The target is a sigma factor from Clostridioides difficile, possibly a single domain of it.

Target sequence: MDKNKMLKTLVRKAQSGDELAFNDILNVLDKEIKINASIYAKYLEGIFEKDDLIAEAQAGLWKSIMNYKIEIEYVSAYFQKVIKNNILRLVNKSKTQKFTNEILVLNK

Starting nanobody (VHH), numbered sequentially along the chain: QVQLQESGGGLVQPGGSLRLSCAASGRTSSNRAGGWFRQAPGKGREFVASISKLFGSTDYTDSVKGRFTISRDNAKNTMYLQMNNLKPEDTATYYCARDRTVVRSRNEGAYGHWGQGTQVTVSS

Co-folded model of the target and the binder:
């Protein structure tokens, strides 16, 4: 089955308010979410933990689905970028008072 | 590590009301789902209610539907359980809990952080 085609279908269902469709998207992307969370968990500081990275990626996916009509041809690649960016954002937030462009540059 | 603290428990007569609060330390915003569980003496801990911040959706065990309302104040990072028309069988220690993910669950094992518990006693 074409993962990209399946994700496009699920996105349209989730946009119409189908929570089960969003849960299905999370299941399809579970490996990608967990891999990125595991890679970046060692950089977390303060009171955050790996499960916070997972949840932040999941929330970012929801926002990207609901705030935009997704007509992109490579939905799977787009969602992988959303996952990584939201995980990195929380990692940077966990490092005390200030983000720096150096942290964001090092992860590009 | 985030710590959860329940408050608002106490002794109330049947038919009365209580509002439980669950405050998270550190004032860290979180998209993780939340839940309330309860444990009566000599019994296992049972699901009461859950809420998804992301969807705004809620779930309740059958015995509390229409009487209990779970809610969140995102600005205060606090979760609530409004308990109306309380009955003696609602007597228990009530625990708030934070799900590992954004998806709410009835399953105790889905929750990674637990409060210390607050006692609710419904008695004449």
């Amino acid at each position: 089955m074409d993962k990209n085609k399946m994700l496009k279908t699920l996105v349209r269902k989730a946009q119409s308010g189908d929570e089960l469709a969003f849960n299905d998207i999370l299941n399809v992307l579970d490996k990608e979410i967990k891999i990125n969370a595991s890679i970046y968990a060692k950089y977390l500081e303060g009171i955050f933990e790996k499960d916070d990275l997972i949840a932040e990626a999941q929330a970012g996916l929801w926002k990207s689905i609901m705030n935009y009509k997704i007509e992109i041809e490579y939905v799977s690649a787009y969602f992988q970028k959303v996952i990584k960016n939201n995980i990195l954002r929380l990692v940077n937030k966990s490092k005390t008072q200030k983000f720096t462009n150096e942290i964001l540059v090092l992860n590009k | 590590q985030v710590q959860l603290q329940e408050s608002g428990g106490g002794l109330v007569q049947p038919g009365g009301s209580l509002r439980l609060s669950c405050a998270a330390s550190g004032r860290t915003s979180s998209n993780r789902a939340g839940g309330w569980f309860r444990q009566a003496p000599g019994k296992g801990r049972e699901f009461v209610a859950s809420i998804s911040k992301l969807f705004g959706s809620t779930d309740y065990t059958d015995s509390v539907k229409g009487r209990f309302t779970i809610s969140r104040d995102n600005a205060k990072n606090t979760m609530y359980l409004q308990m109306n028309n309380l009955k003696p069988e609602d007597t228990a220690t009530y625990y708030c809990a934070r799900d590992r993910t954004v998806v709410r669950s009835r399953n105790e094992g889905a929750y990674g952080h637990w409060g210390q518990g607050t006692q609710v006693t419904v008695s004449s």

The structures here are computed rather than measured, so every effect on binding should be read as a prediction.

The first trial makes R32N/S57H in the binder. R32, in CDR1, forms salt bridges with the target's E49 and D52 and packs against its A55, while S57, in CDR2, hydrogen bonds to target E19. For this variant, predicted affinity declines sharply. H57 keeps the bond to E19, but N32 only grazes target D51 and A55. The likelier culprit is the loss of a long, positive side chain from an acidic patch, though the two mutations are not separated.

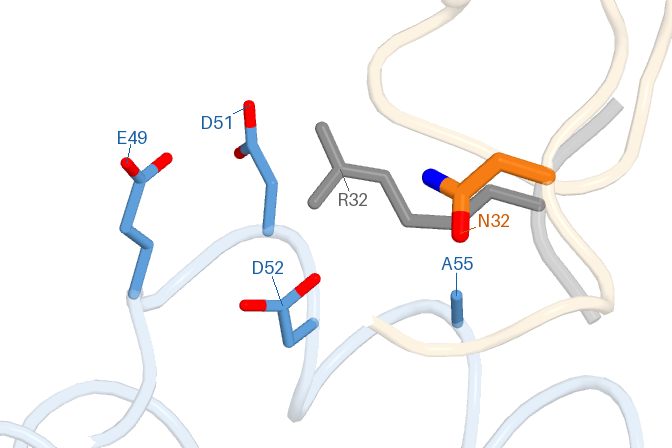
R32N beside target E49, D51, D52 and A55, with the old side chain in gray, the new one in orange and the target's residues in blue. Throughout, dashed lines are the polar contacts of just the one model drawn; only those that persist from model to model count as bonds in the text.

Next is F55K in CDR2, where the phenylalanine lies against the target's E19, F22 and W62. The variant is predicted to bind less strongly than the best design so far, still the starting sequence. K55 keeps only the contact with W62 and forms no salt bridge with E19. The aromatic surface of F22 and W62 probably suits a hydrophobic partner better than a charged one.

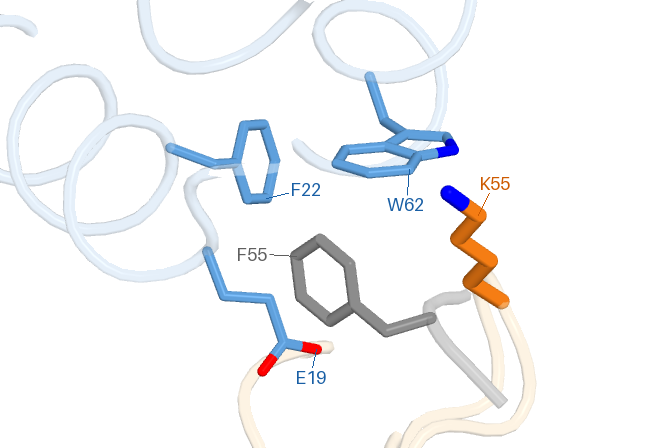
F55K with target E19, F22 and W62.

L54Y/F55L changes that phenylalanine together with its neighbor, L54, which packs against target F22, A59 and W62. The predicted effect on affinity is detrimental. L55 keeps the phenylalanine's partners, whereas Y54 gives up F22 and reaches K63. Elsewhere, binder N31 gains a hydrogen bond to target E56, and binder V103 loses target N23. The tyrosine may fit the leucine's site poorly, but the pair cannot establish that.

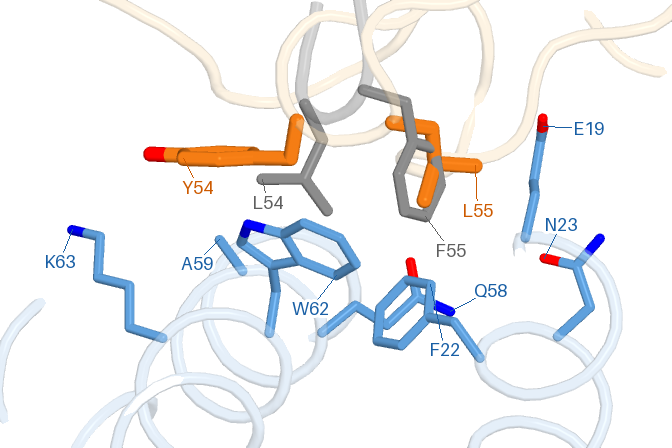
L54Y/F55L with target F22, A59, W62, K63 and nearby residues.

L54E replaces the same leucine alone, putting an acid against target F22, A59 and W62. The model expects binding to fall. E54 packs on W62 and makes a backbone hydrogen bond with it, but loses F22 and A59. Farther off, binder R27 picks up target Q97, and binder R100 loses its salt bridge to target D51. A carboxylate is presumably costly on this nonpolar surface.

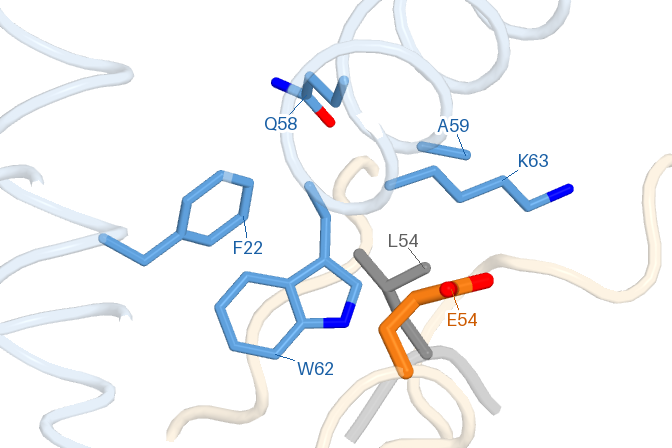
L54E with target F22, Q58, A59, W62 and K63.

D99S alters a CDR3 residue that has no steady contact with the target. Predicted affinity increases, and this becomes the best design so far. S99 makes no steady contact either, but binder R32 now packs against target D51. The benefit looks indirect: removing a negative charge may ease the approach to an acidic surface, or free the nearby arginines to engage it.

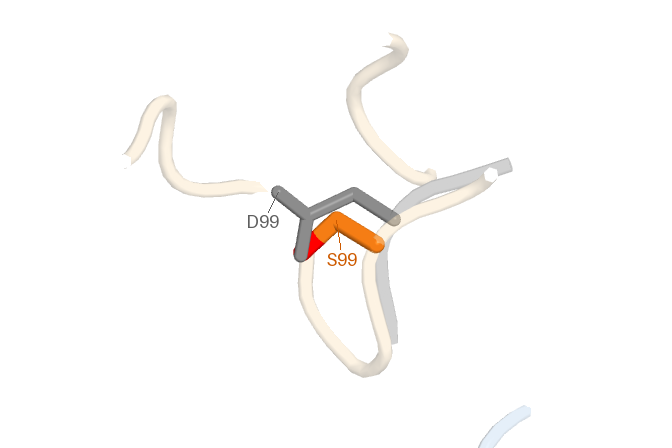
D99S, with no target residue close enough to be drawn.

With S99 in place, the next trial is R32P/R100L. Binder R32 now forms salt bridges with target E49, D51 and D52, and R100, in CDR3, packs and pairs with D51. For this variant, predicted affinity drops steeply. No reliable binding pose emerges, so there are no new contacts to read. Taking both charges away from the acidic patch is a plausible cause, and proline may also distort CDR1.

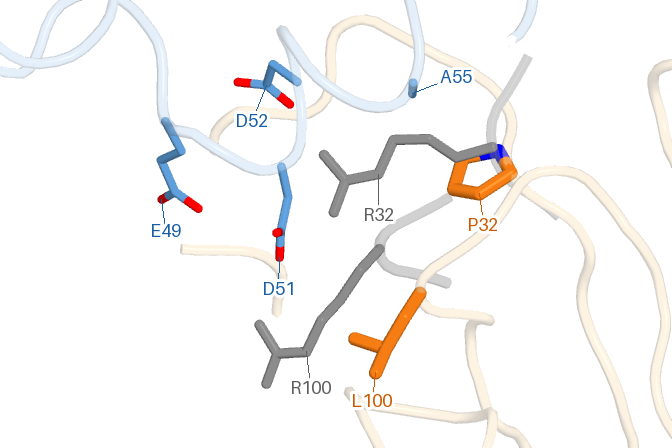
R32P/R100L with target E49, D51, D52 and A55.

V102I adds a methylene to a CDR3 valine that rests on target A55 and Q58 and makes a backbone hydrogen bond with Q58. The variant is expected to bind less strongly than the best design so far. I102 keeps those contacts and adds target F22, but binder R32 loses its salt bridge to D51 and its packing on A55. The extra bulk may nudge the binder enough to cost more than it gains.

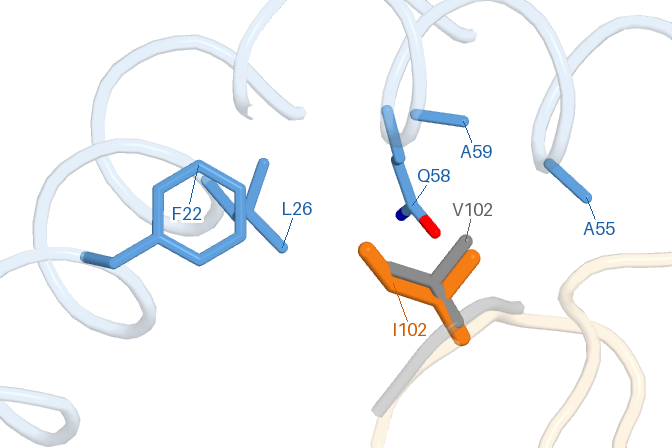
V102I with target F22, L26, A55, Q58 and A59.

F55N/R100K replaces the binder phenylalanine on target E19, F22 and W62 and the arginine paired with target D51. The predicted effect on affinity is unfavorable. N55 hydrogen bonds to E19 and stays on W62 but leaves F22, while K100 hardly reaches D51. Binder N31 gains a bond to target E56, but R32 loses its bridge to D51 and T101 its packing on Q58. Either mutation could be responsible, and lysine does not reproduce the arginine's salt bridge here despite its charge.

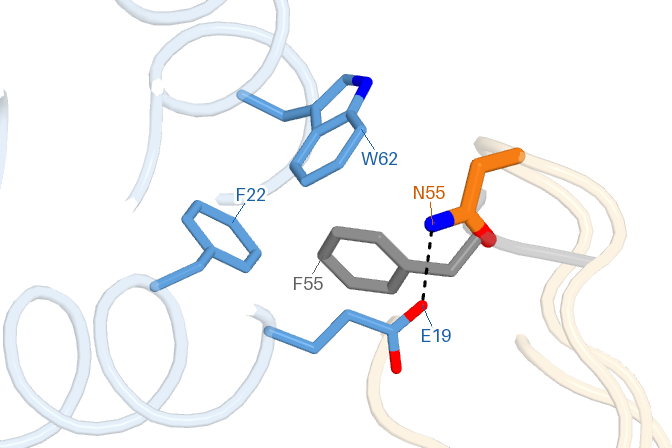
The F55N mutation with target E19, F22 and W62.

S52L enlarges a CDR2 serine that only brushes target E19. The model expects binding to fall a long way. L52 is just as marginal a contact, while binder V102 gains target F22 and binder R32 loses its bridge to D51. These changes hardly explain so large a loss; perhaps the small serine is needed to shape its own loop.

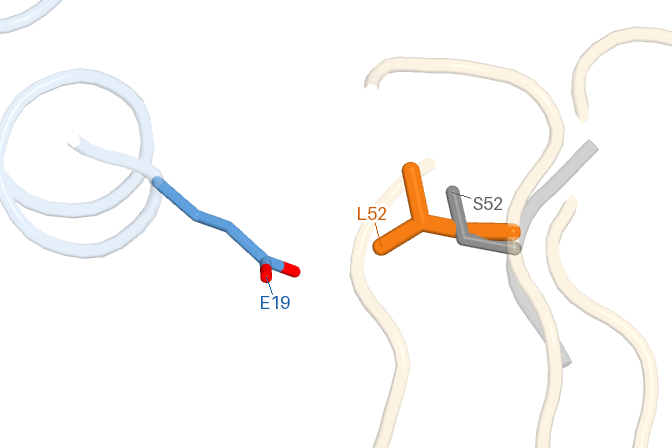
S52L with target E19.

R27V/R32I replaces two CDR1 arginines: R27, which lies against target Q97, and R32, which bridges to target E49, D51 and D52. Predicted affinity is greatly decreased. V27 just skims D52, and I32 keeps only the packing on target A55. The binder shifts, bringing its V2 onto target E49 and its T28 onto target F48. Every variant lacking R32 has fared badly, which points to its salt bridges, although each carries a second mutation.

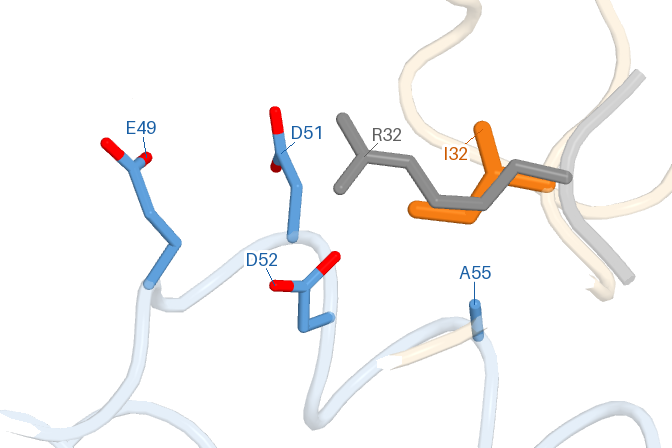
The R32I mutation with target E49, D51, D52 and A55.

R100N/T101G shortens adjacent CDR3 residues, the arginine paired with target D51 and the threonine packed on target Q58. For this variant, predicted affinity declines. N100 makes only glancing contact with target D51 and I54, as G101 does with Q58. The missing salt bridge is the simplest explanation, though the glycine's share is unknown.

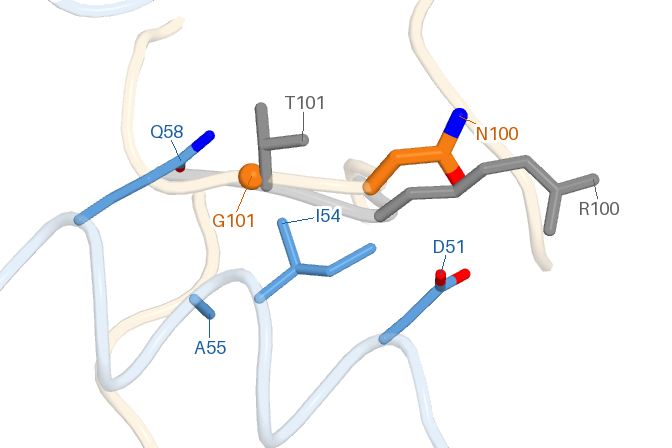
R100N/T101G with target D51, I54, A55 and Q58.

In R104H/H113Y, both in CDR3, the outgoing arginine forms a salt bridge with target E19 and the outgoing histidine hydrogen bonds to target E49. The variant is predicted to bind more weakly than the best design so far. Y113 packs on E49 and hydrogen bonds to both E49 and D51, but H104 has no steady contact, and binder R100 loses its packing on D51. The tyrosine's added contacts apparently do not make up for the lost charge pair.

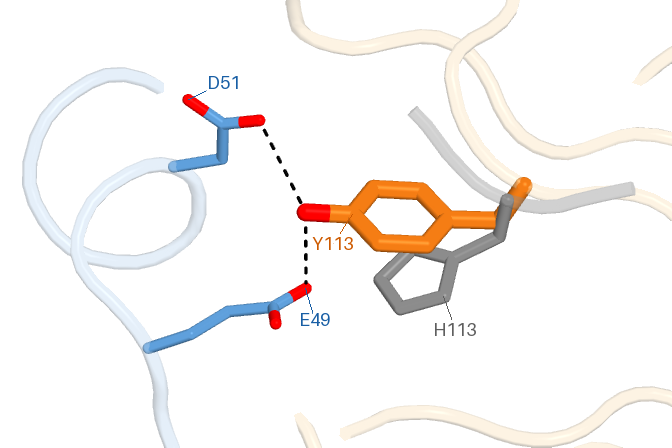
The H113Y mutation with target E49 and D51.

N31Y/F55L changes a CDR1 asparagine that touches target A59, along with the phenylalanine on target E19, F22 and W62. The predicted effect on affinity is beneficial, and both mutations join D99S in the best design so far. Y31 lies along target E56, A59 and K63 and hydrogen bonds to K63, while L55 keeps the phenylalanine's partners. Binder V102 gains F22, though R32 packs less on D51 and T101 less on Q58. The tyrosine's wider reach along the helix is the likely gain, but neither mutation is tested alone.

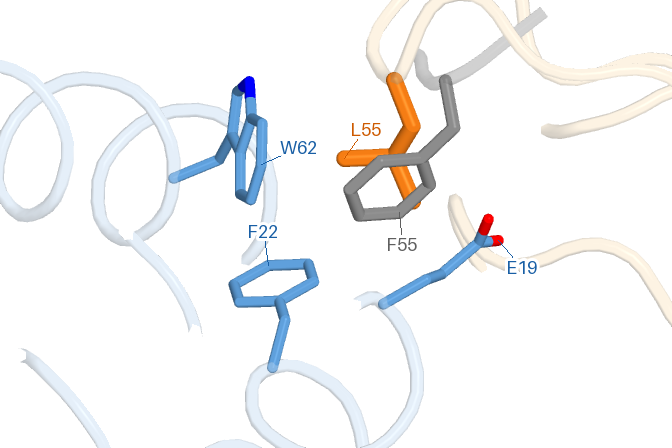
The F55L mutation with target E19, F22 and W62.

Y31L then replaces that tyrosine, with its packing on target E56, A59 and K63 and its bond to K63. The model expects binding to fall sharply. The binder no longer has a dependable pose. Leucine lacks both the ring and the hydroxyl, and a purely nonpolar side chain may sit badly between the charges of E56 and K63.

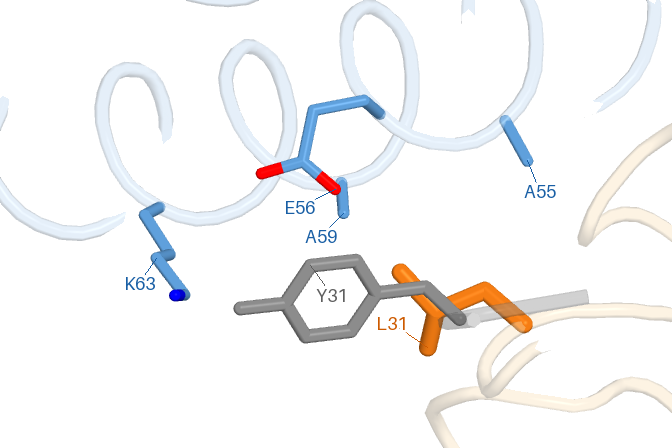
Y31L with target A55, E56, A59 and K63.

T101G/V103L alters two CDR3 residues that now make only light contact, T101 with target Q58 and V103 with target E19, N23 and L26. Predicted affinity increases, and both mutations are carried into the best design so far. G101 remains marginal, but L103 packs against target F22, N23 and L26, and binder S29 settles onto target D52. The longer leucine probably reaches a largely hydrophobic surface that valine only brushed, and glycine may help the loop adjust; their contributions are not separated.

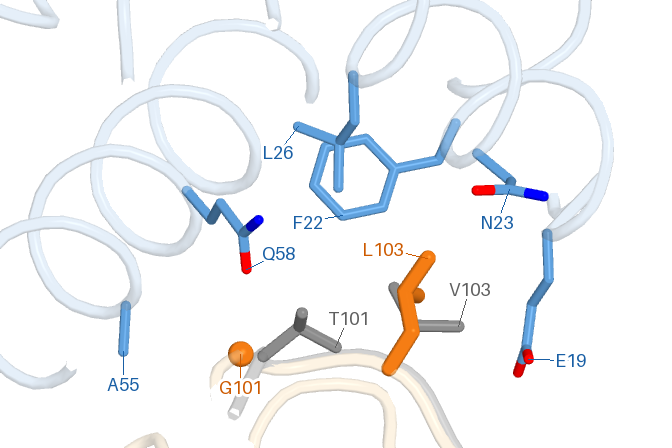
T101G/V103L with target F22, N23, L26, A55, Q58 and E19.

K53T changes a CDR2 lysine with no steady target contact. For this variant, predicted affinity declines steeply. T53 makes no steady contact either, yet the binder shifts: its Y31 leaves target E56 and A59, its R32 moves onto them, its R100 pairs with E49, and its S29 loses D52. The contacts do not reveal why. The lysine may support the loop's shape or supply useful positive charge from a distance.

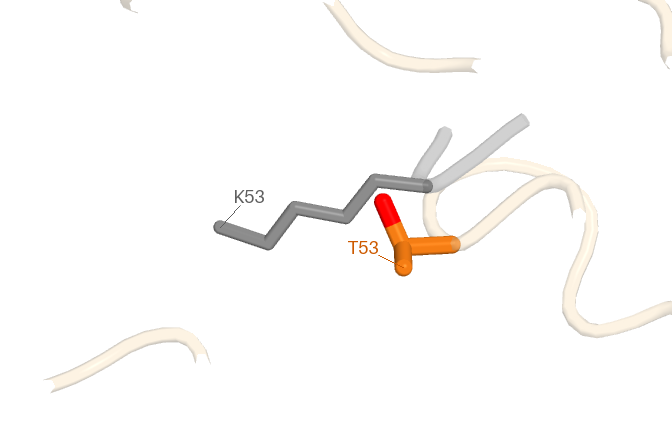
K53T, with no target residue near enough to be drawn.

G101F puts a large ring where the CDR3 glycine only skirts target A55 and Q58. The variant is predicted to bind far less strongly than the best design so far. No trustworthy pose is found. Since both threonine and glycine are accommodated here, the ring may simply be too large for the space between the loop and the target helix.

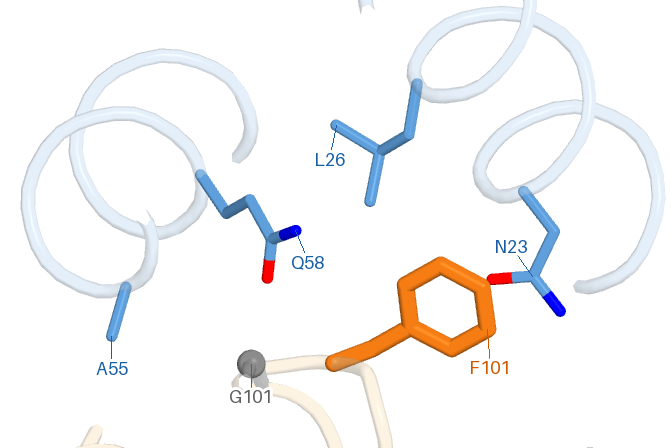
G101F with target N23, L26, A55 and Q58.

The best design overall carries N31Y/F55L/D99S/T101G/V103L. It is predicted to bind far better than the starting nanobody, and its interface is modeled with confidence.

Final sequence: QVQLQESGGGLVQPGGSLRLSCAASGRTSSYRAGGWFRQAPGKGREFVASISKLLGSTDYTDSVKGRFTISRDNAKNTMYLQMNNLKPEDTATYYCARSRGVLRSRNEGAYGHWGQGTQVTVSS

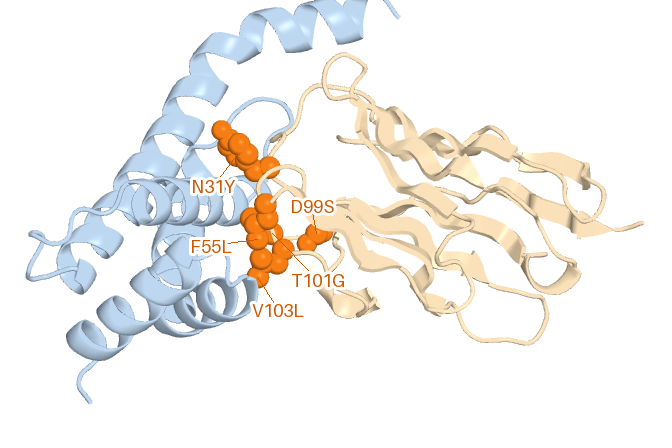
The final complex, with the target in pale blue, the binder in pale orange and the side chains that differ from the start as orange spheres.

Against this target, the predictions favor a binder that meets the acidic patch of E49, D51 and D52 with arginines, at binder positions 32, 98 and 100, supported by a hydrogen bond from H113. They favor the same treatment for target E19, which pairs with binder R104 and hydrogen bonds to S57. On the helical surface formed by target F22, L26, A55, A59 and W62, they favor medium-sized hydrophobic side chains: leucines at binder 54, 55 and 103, and valine at 102, whose backbone also bonds to target Q58. Tyrosine is preferred at binder 31, where it spans target E56 to K63.

The predictions argue against giving up the arginines at binder 32, 100 and 104, putting charged or polar residues at 54 or 55, placing leucine at 31, and adding bulk at 52, 101 or 102. They also favor serine over aspartate at 99 and keeping lysine at 53, although neither position makes steady contact with the target.